A tryptophan in a glycine-flanked loop was the most distinctive residue of this site on the target, a helix-turn-helix type 11 domain-containing protein. The strand leading into that loop and a neighbouring helical face completed the surface, and the binder was an antibody Fv. All structures and binding outcomes here came from calculation, and none was measured.

Target sequence: MSFEEAKKIIKAMIKQNNKVSRKDISIKLGVSEKTITRYINEIPSIKYVGWGKYGHWIISQNVPQDVSQNVPRRS

Starting Fv: VH: EVQLQQSGTVLARPGTSVKMSCKASGYTFTDYYIHWVKQRPGQGLEWIGSIYIPNGKTNYKQKFKGKAKLTAVTSASTAYMEVNSLTNEDSAVYYCTRGLNGNILGYWGQGTLVTVSA VL: DIQMTQTTSSLSASLGDRVTIGCRASQDVSDYLNWYQQKPDGAVRLLIYYADTLFSGVPSRFSGSGSGTHFSLTISNLEQEDIGTYFCHQDYSLPETFGSGTKLEIK

This is the structural model for those sequences.
Amino acid sequence: MSFEEAKKIIKAMIKQNNKVSRKDISIKLGVSEKTITRYINEIPSIKYVGWGKYGHWIISQNVPQDVSQNVPRRS
Amino acid sequence: EVQLQQSGTVLARPGTSVKMSCKASGYTFTDYYIHWVKQRPGQGLEWIGSIYIPNGKTNYKQKFKGKAKLTAVTSASTAYMEVNSLTNEDSAVYYCTRGLNGNILGYWGQGTLVTVSA
Amino acid sequence: DIQMTQTTSSLSASLGDRVTIGCRASQDVSDYLNWYQQKPDGAVRLLIYYADTLFSGVPSRFSGSGSGTHFSLTISNLEQEDIGTYFCHQDYSLPETFGSGTKLEIK
Repeated sequence: MSFEEAKKIIKAMIKQNNKVSRKDISIKLGVSEKTITRYINEIPSIKYVGWGKYGHWIISQNVPQDVSQNVPRRS
Repeated sequence: EVQLQQSGTVLARPGTSVKMSCKASGYTFTDYYIHWVKQRPGQGLEWIGSIYIPNGKTNYKQKFKGKAKLTAVTSASTAYMEVNSLTNEDSAVYYCTRGLNGNILGYWGQGTLVTVSA
Repeated sequence: DIQMTQTTSSLSASLGDRVTIGCRASQDVSDYLNWYQQKPDGAVRLLIYYADTLFSGVPSRFSGSGSGTHFSLTISNLEQEDIGTYFCHQDYSLPETFGSGTKLEIK
């Protein structure tokens, strides 16, 4: 599986459930959680907001303040 | 390269306020948390609070609510912390830090020394 | 608040040694445990996040392990530049908290 394919799946999982765990993503992709951490670090539009299990993922436009929007979007 | 440049040493009198700055460069300022950390002389690190730059939302450790105020000016890529009603207990080095993807303190400023004396 | 305990406040070791620094959380923090180095001049840098993930630019002689409540940082092949104070930190829940630090000296 290419990184671009993994990136699409990760973004889709976050859009479906913005509280999806790194573990659930790792099971879906068939890779370790450490690999998922590395993948997410290489996707600048993915951010984690909040702390521990009380936080959630967002997919940002990675653009300065004039285009920042409330997150998450409804799916 | 990510850099956080903090304002210089402050000598302050008890009962006054200080506002220190943290100027960010080398990244998109509006994508990340900025956190503030206190270290008294010879002591460990203490988290003060955070500001989520995209929306300005703050979180404070309870003891710093009403004591510290976190703000940012996004057009200047600068975060600020104001500490009011200074006492000797506020004499410390104050660090600003940028979160990674979340609240991991990935990049640190050089610190601002505040000395409060009568 | 989650209390982070580093029972060893200081330790002294020789160049080339392997040292291990422990950290205990008063409650389960999962893998939301990070390690920082503070140099003698006050400069602080991230070493390890998510308990065992090495931060970019950090030498591979640093490693982390643990989950839940018991964690450790290991420094292999100790070098002179490793002098400093090492802090564990949890970002699992508010407020974020640090251990009291472990000062490492090279004899």

H: and L: mark the antibody's heavy and light chains, and unprefixed residues belong to the target. Numbering is sequential along each chain. At the start, H:Tyr33, H:Asn59, H:Asn103, L:Leu94 and L:Glu96 surrounded the tryptophan, Trp51. CDR-H1 lay against Lys47 on the strand, while the light chain reached the helical residues Arg22, Thr37 and Asn41. Each mutant was made from, and compared with, the best design so far, called the baseline.

L:D91Y, in CDR-L3, left computed binding about level. The aspartate had only grazed Trp51 and Gly52. In a shifted pose, the tyrosine formed a main-chain hydrogen bond with Gly52, and L:Tyr92 met Lys53. A bond between backbones needs no aromatic ring, so the larger side chain apparently added little. The change was not kept.

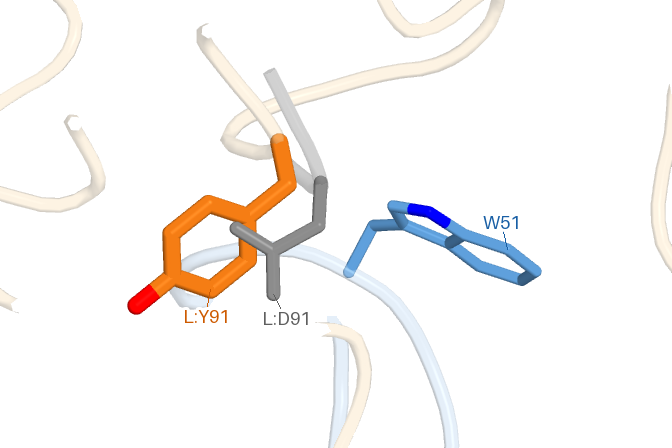
L:D91Y is shown near Trp51, with the old side chain gray, the new one orange and target residues blue. These views use one predicted model apiece and draw its polar contacts as dashes; only those that persist from model to model count as bonds in the text.

L:D52S, in CDR-L2, made no real difference to the calculation. Aspartate and serine alike only brushed Lys34, although the pose moved and L:Thr53 settled against Thr37. The acid seemed to gain little from that lysine, and the starting design remained the baseline.

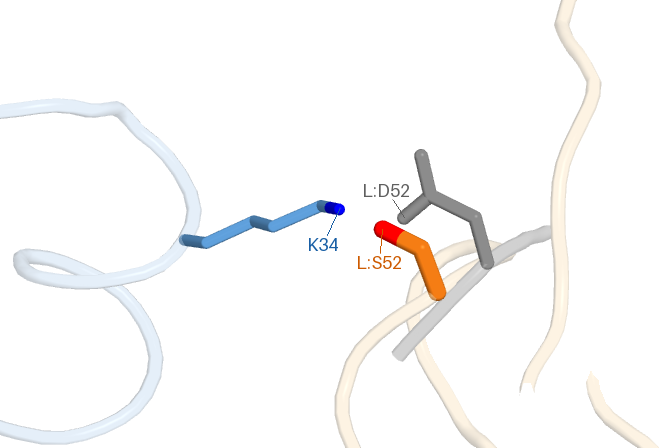
L:D52S is shown beside Lys34.

H:N101G with L:D52T was strongly disfavored by the calculation. In CDR-H3, H:Asn101 had hydrogen-bonded to the backbone of Ile46 and Tyr48 and rested on Lys47, whereas L:Asp52 had been marginal. The mutant could not be placed reliably on the target. Losing a side chain that held the strand was a plausible cause, but the threonine's share was unknown.

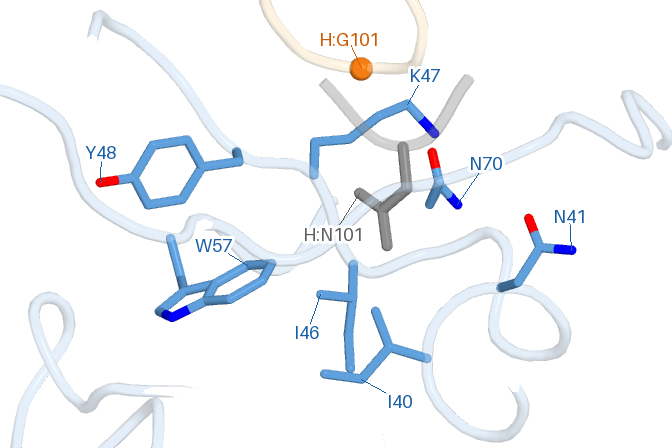
H:N101G is shown among Ile40, Asn41, Ile46, Lys47, Tyr48 and Trp57.

With H:D31E and L:T53N, computed binding went up. In CDR-H1, the aspartate had merely rested against Lys47, while the longer glutamate formed a salt bridge with it and touched Asn62. In CDR-L2, a threonine that skimmed Lys34 became an asparagine lying on Thr37. L:Tyr49 also leaned on Asn41, and H:Asn101 traded its earlier strand contacts for a main-chain bond with Tyr48. Better reach to the lysine may have helped, though neither change was tested alone. Both entered the baseline.

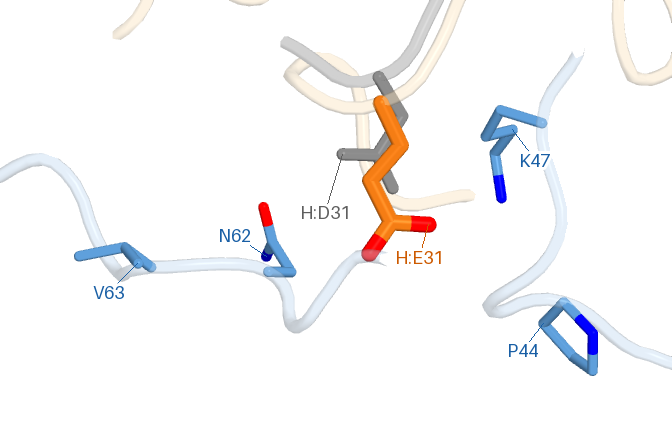
H:D31E is shown with Pro44, Lys47, Asn62 and Val63.

The calculation was essentially indifferent to H:N55E. Neither residue at this CDR-H2 position held a lasting contact with the target, so the added charge had no steady partner. The pose shifted, H:Glu31 left Asn62, and the change was set aside.

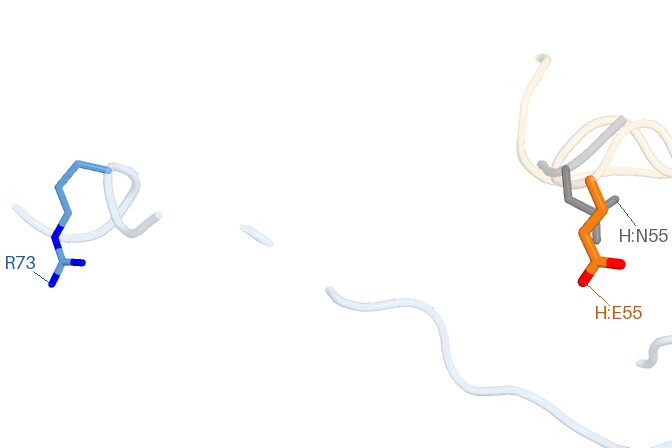
H:N55E is shown with Arg73.

H:Y33N with H:G56D sent computed binding sharply down. H:Tyr33 in CDR-H1 had both packed on Trp51 and hydrogen-bonded to the backbone of Gly50, while H:Gly56 in CDR-H2 had no stable contact. No dependable pose emerged. Asparagine probably lacked the reach and ring surface for the tyrosine's double role, although replacing a glycine could also have strained CDR-H2.

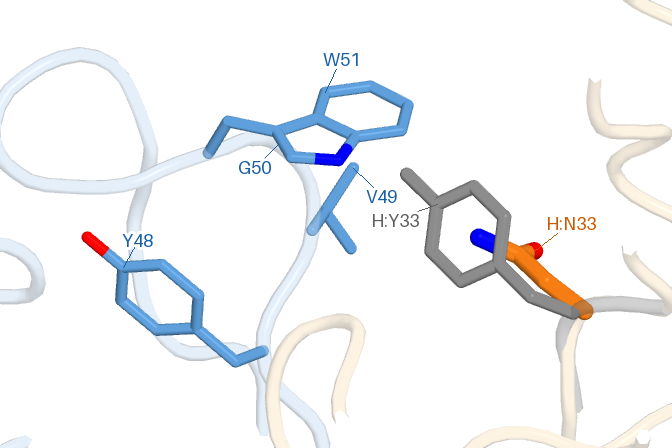
H:Y33N, laid onto the earlier design's pose, is shown with Tyr48, Val49, Gly50 and Trp51.

L:E96W was heavily disfavored by the calculation. This CDR-L3 glutamate had packed against Trp51 and hydrogen-bonded to it, as suits a carboxylate facing an indole NH. The mutant had no trustworthy pose. Since the change stood alone, the loss belonged to this position, where a second indole presumably crowded the first while removing its acceptor.

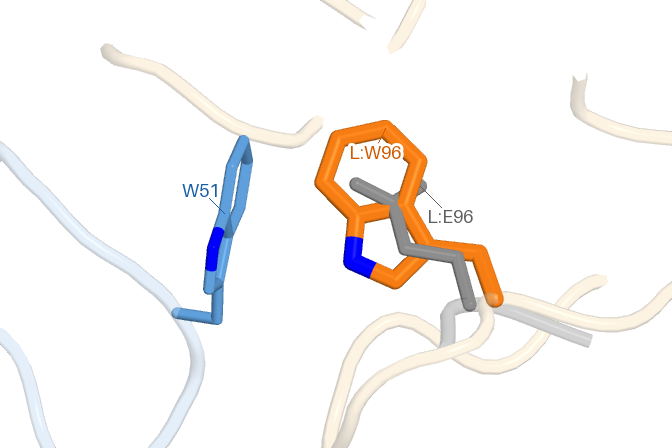
L:E96W is shown next to Trp51.

Computed binding also fell steeply for H:N103Y, L:N53Y and L:D91S together. H:Asn103 in CDR-H3 had touched Trp51 and bonded to the Gly50 backbone, L:Asn53 had lain on Thr37, and L:Asp91 had scarcely met the loop. The model found no convincing placement. Either new tyrosine might have been too bulky, but the three effects could not be separated.

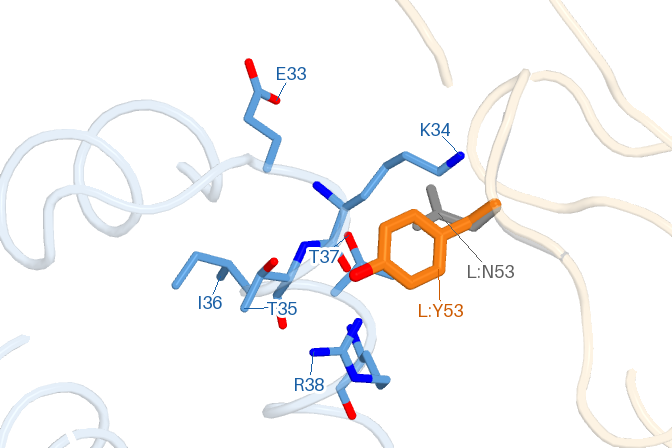
L:N53Y, laid onto the earlier design's pose, is shown by the helix from Glu33 to Arg38.

The pair H:Y33L and L:Y32T was markedly disfavored by the calculation, with no reliable pose. The heavy-chain tyrosine had held Gly50 and Trp51, and the CDR-L1 tyrosine had covered Gly52. Flat rings fit well against the exposed backbone of glycine-rich loops, which these shorter, branched side chains probably could not do. Leucine also lacked the hydroxyl for Gly50.

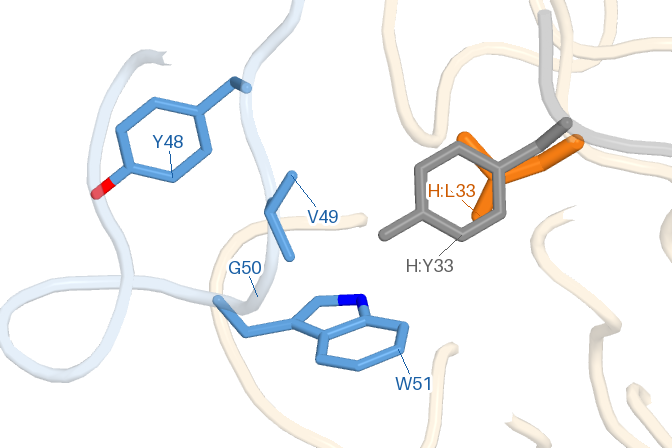
H:Y33L is shown with Tyr48, Val49, Gly50 and Trp51.

For H:Y32S with L:D52T, computed binding dropped a long way, and the complex could not be modelled with confidence. H:Tyr32 in CDR-H1 had packed on Lys47. In this baseline, L:Asp52 touched Lys34 and bonded to it through its own backbone. Serine may have left Lys47 uncovered, but L:D52T had now appeared in two heavily disfavored mutants, so its branched side chain was also suspect.

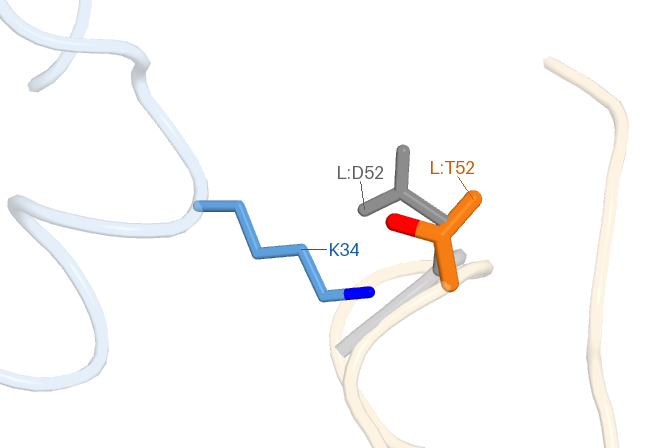
L:D52T is shown beside Lys34.

L:Y92D, in CDR-L3, was favored by the calculation. The tyrosine had packed on Gly52 and shared a main-chain bond with it. The aspartate instead lay against Lys53, forming a salt bridge with it and a hydrogen bond to its backbone. As the pose shifted, L:Asp91 took over the Gly52 bond, H:Asn101 exchanged its main-chain bond with Tyr48 for packing on Lys47, and L:Tyr49 stopped packing on Asn41. Adding a charge pair while keeping the loop held likely explained the gain, and the change joined the baseline.

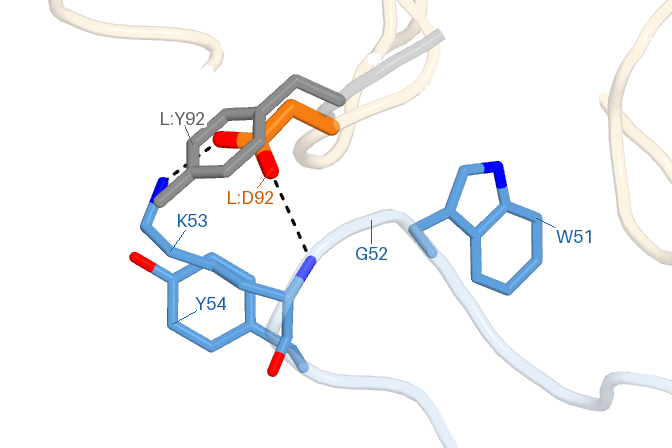
L:Y92D is shown with Trp51, Gly52, Lys53 and Tyr54.

H:Y33W, H:L100I and L:Y50E together drove computed binding far down. H:Trp33 packed on Lys47 and Val49, abandoning the tyrosine's contacts with Gly50 and Trp51. H:Ile100 in CDR-H3 grazed Asn41 and Lys47, where leucine had made no steady contact. L:Glu50 in CDR-L2 formed a salt bridge with Arg22 but gave up the tyrosine's packing on Arg22 and Thr37. In the altered pose, H:Trp47 reached Trp51, while H:Glu31 lost its salt bridge and H:Tyr52 left Val49. The new contacts apparently could not repay these losses.

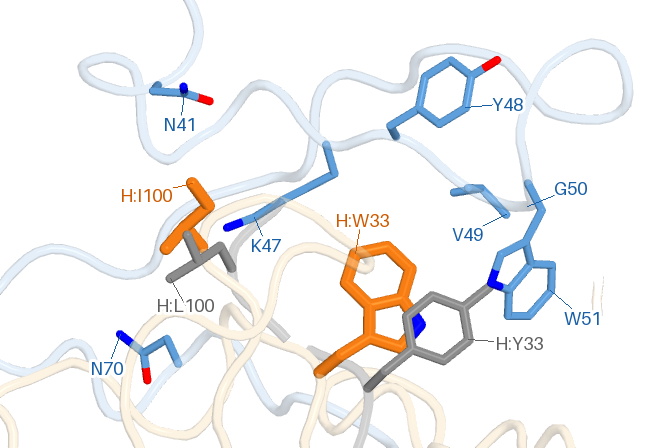
H:Y33W and H:L100I are shown with Asn41 and the stretch from Lys47 to Trp51.

The calculation favored H:N101Y, H:N103G and L:S30D in combination. H:Asn101 had touched Lys47 and bonded to the Tyr48 backbone. The tyrosine packed on Ile40, Tyr48 and Trp57 and hydrogen-bonded to both the backbone and side chain of Asn41, which lost its bond with L:Tyr49. H:Gly103 surrendered the asparagine's hold on Gly50 and Trp51, and L:Asp30 in CDR-L1, like the serine before it, only skimmed Lys53. Filling a hydrophobic patch with a polar-tipped ring was the likeliest source of the gain, though it was not isolated. All three changes were carried forward.

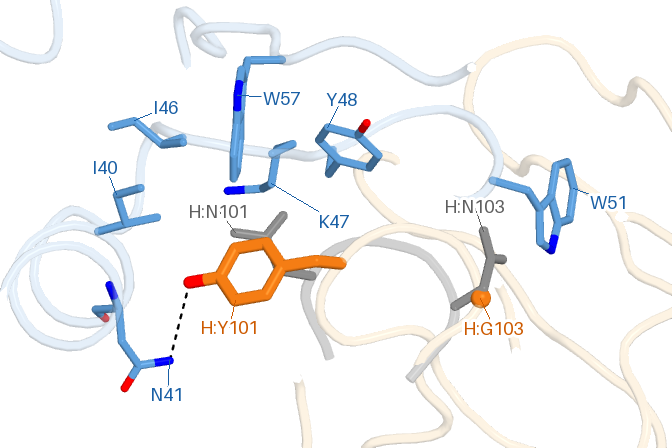
H:N101Y and H:N103G are shown with Ile40, Asn41, Lys47, Tyr48, Trp51 and Trp57.

L:D31S, in CDR-L1, lowered computed binding greatly. The aspartate had formed a salt bridge with Arg22 despite sitting near the like-charged Glu33. Serine kept no steady contact, and the pose shifted, bringing H:Ser50 onto Trp51. Attraction to the arginine evidently outweighed any repulsion from the glutamate.

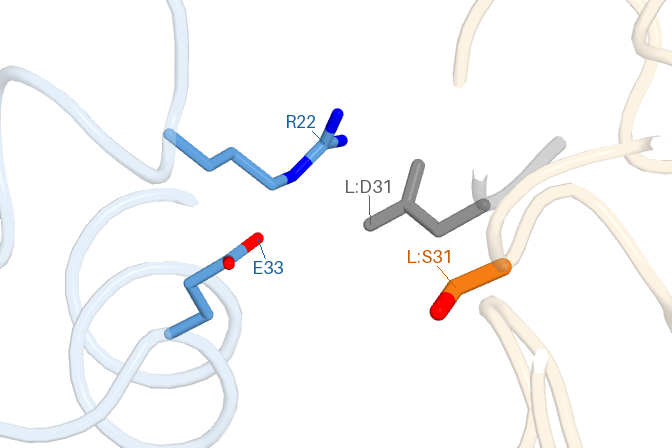
L:D31S is shown with Arg22 and Glu33.

With L:D92Y, L:P95V and L:E96M, all in CDR-L3, computed binding went down. L:Tyr92 replaced the Lys53 salt bridge with packing and a main-chain bond, while L:Met96 still touched Trp51 but lost the hydrogen bond. Neither proline nor valine at L:95 engaged the target. H:Tyr33 gained packing on Val49 and Gly50, and H:His35 on Trp51, but L:Tyr32 left Lys53 and L:Leu94 left Trp51. The decline fitted the earlier preference for acids at L:92 and L:96, although losing the proline may also have mattered.

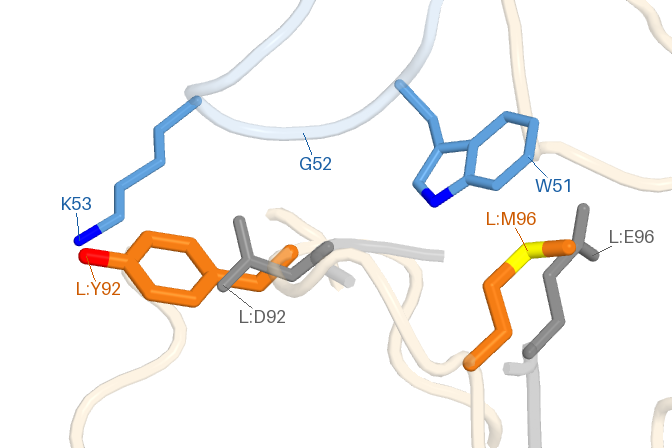
L:D92Y and L:E96M are shown with Trp51, Gly52 and Lys53.

The best design overall therefore carried H:D31E, H:N101Y, H:N103G, L:S30D, L:T53N and L:Y92D. The calculation favored it greatly over the start and modelled its interface with confidence.

Final Fv: VH: EVQLQQSGTVLARPGTSVKMSCKASGYTFTEYYIHWVKQRPGQGLEWIGSIYIPNGKTNYKQKFKGKAKLTAVTSASTAYMEVNSLTNEDSAVYYCTRGLYGGILGYWGQGTLVTVSA VL: DIQMTQTTSSLSASLGDRVTIGCRASQDVDDYLNWYQQKPDGAVRLLIYYADNLFSGVPSRFSGSGSGTHFSLTISNLEQEDIGTYFCHQDDSLPETFGSGTKLEIK

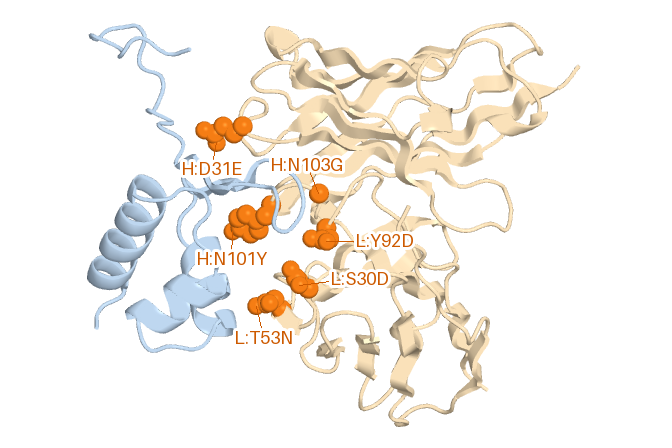
The whole final complex is shown with the target pale blue, the binder pale orange and side chains that differ from the start as orange spheres.

For this target, the predictions favored enclosing Trp51 with H:Tyr33, H:Asn59, L:Leu94 and an acceptor at L:Glu96, while H:Tyr33, L:Tyr32 and the main chain of L:Asp91 held the flanking glycines. They favored acids that reached the basic residues: L:Asp31 for Arg22, L:Asp92 for Lys53 and, less certainly, H:Glu31 for Lys47. The preferred design also placed tyrosines at H:101 against Ile40, Tyr48 and Trp57, at H:32 against Lys47, and at L:50 against Arg22 and Thr37.

The clearest things to avoid, by the calculation, were tryptophan at L:96 and loss of the acid at L:31. Replacing H:Tyr33 or putting threonine at L:52 always accompanied large predicted losses, though only alongside other changes. Extra charge without a steady partner, as at H:55, brought no computed benefit.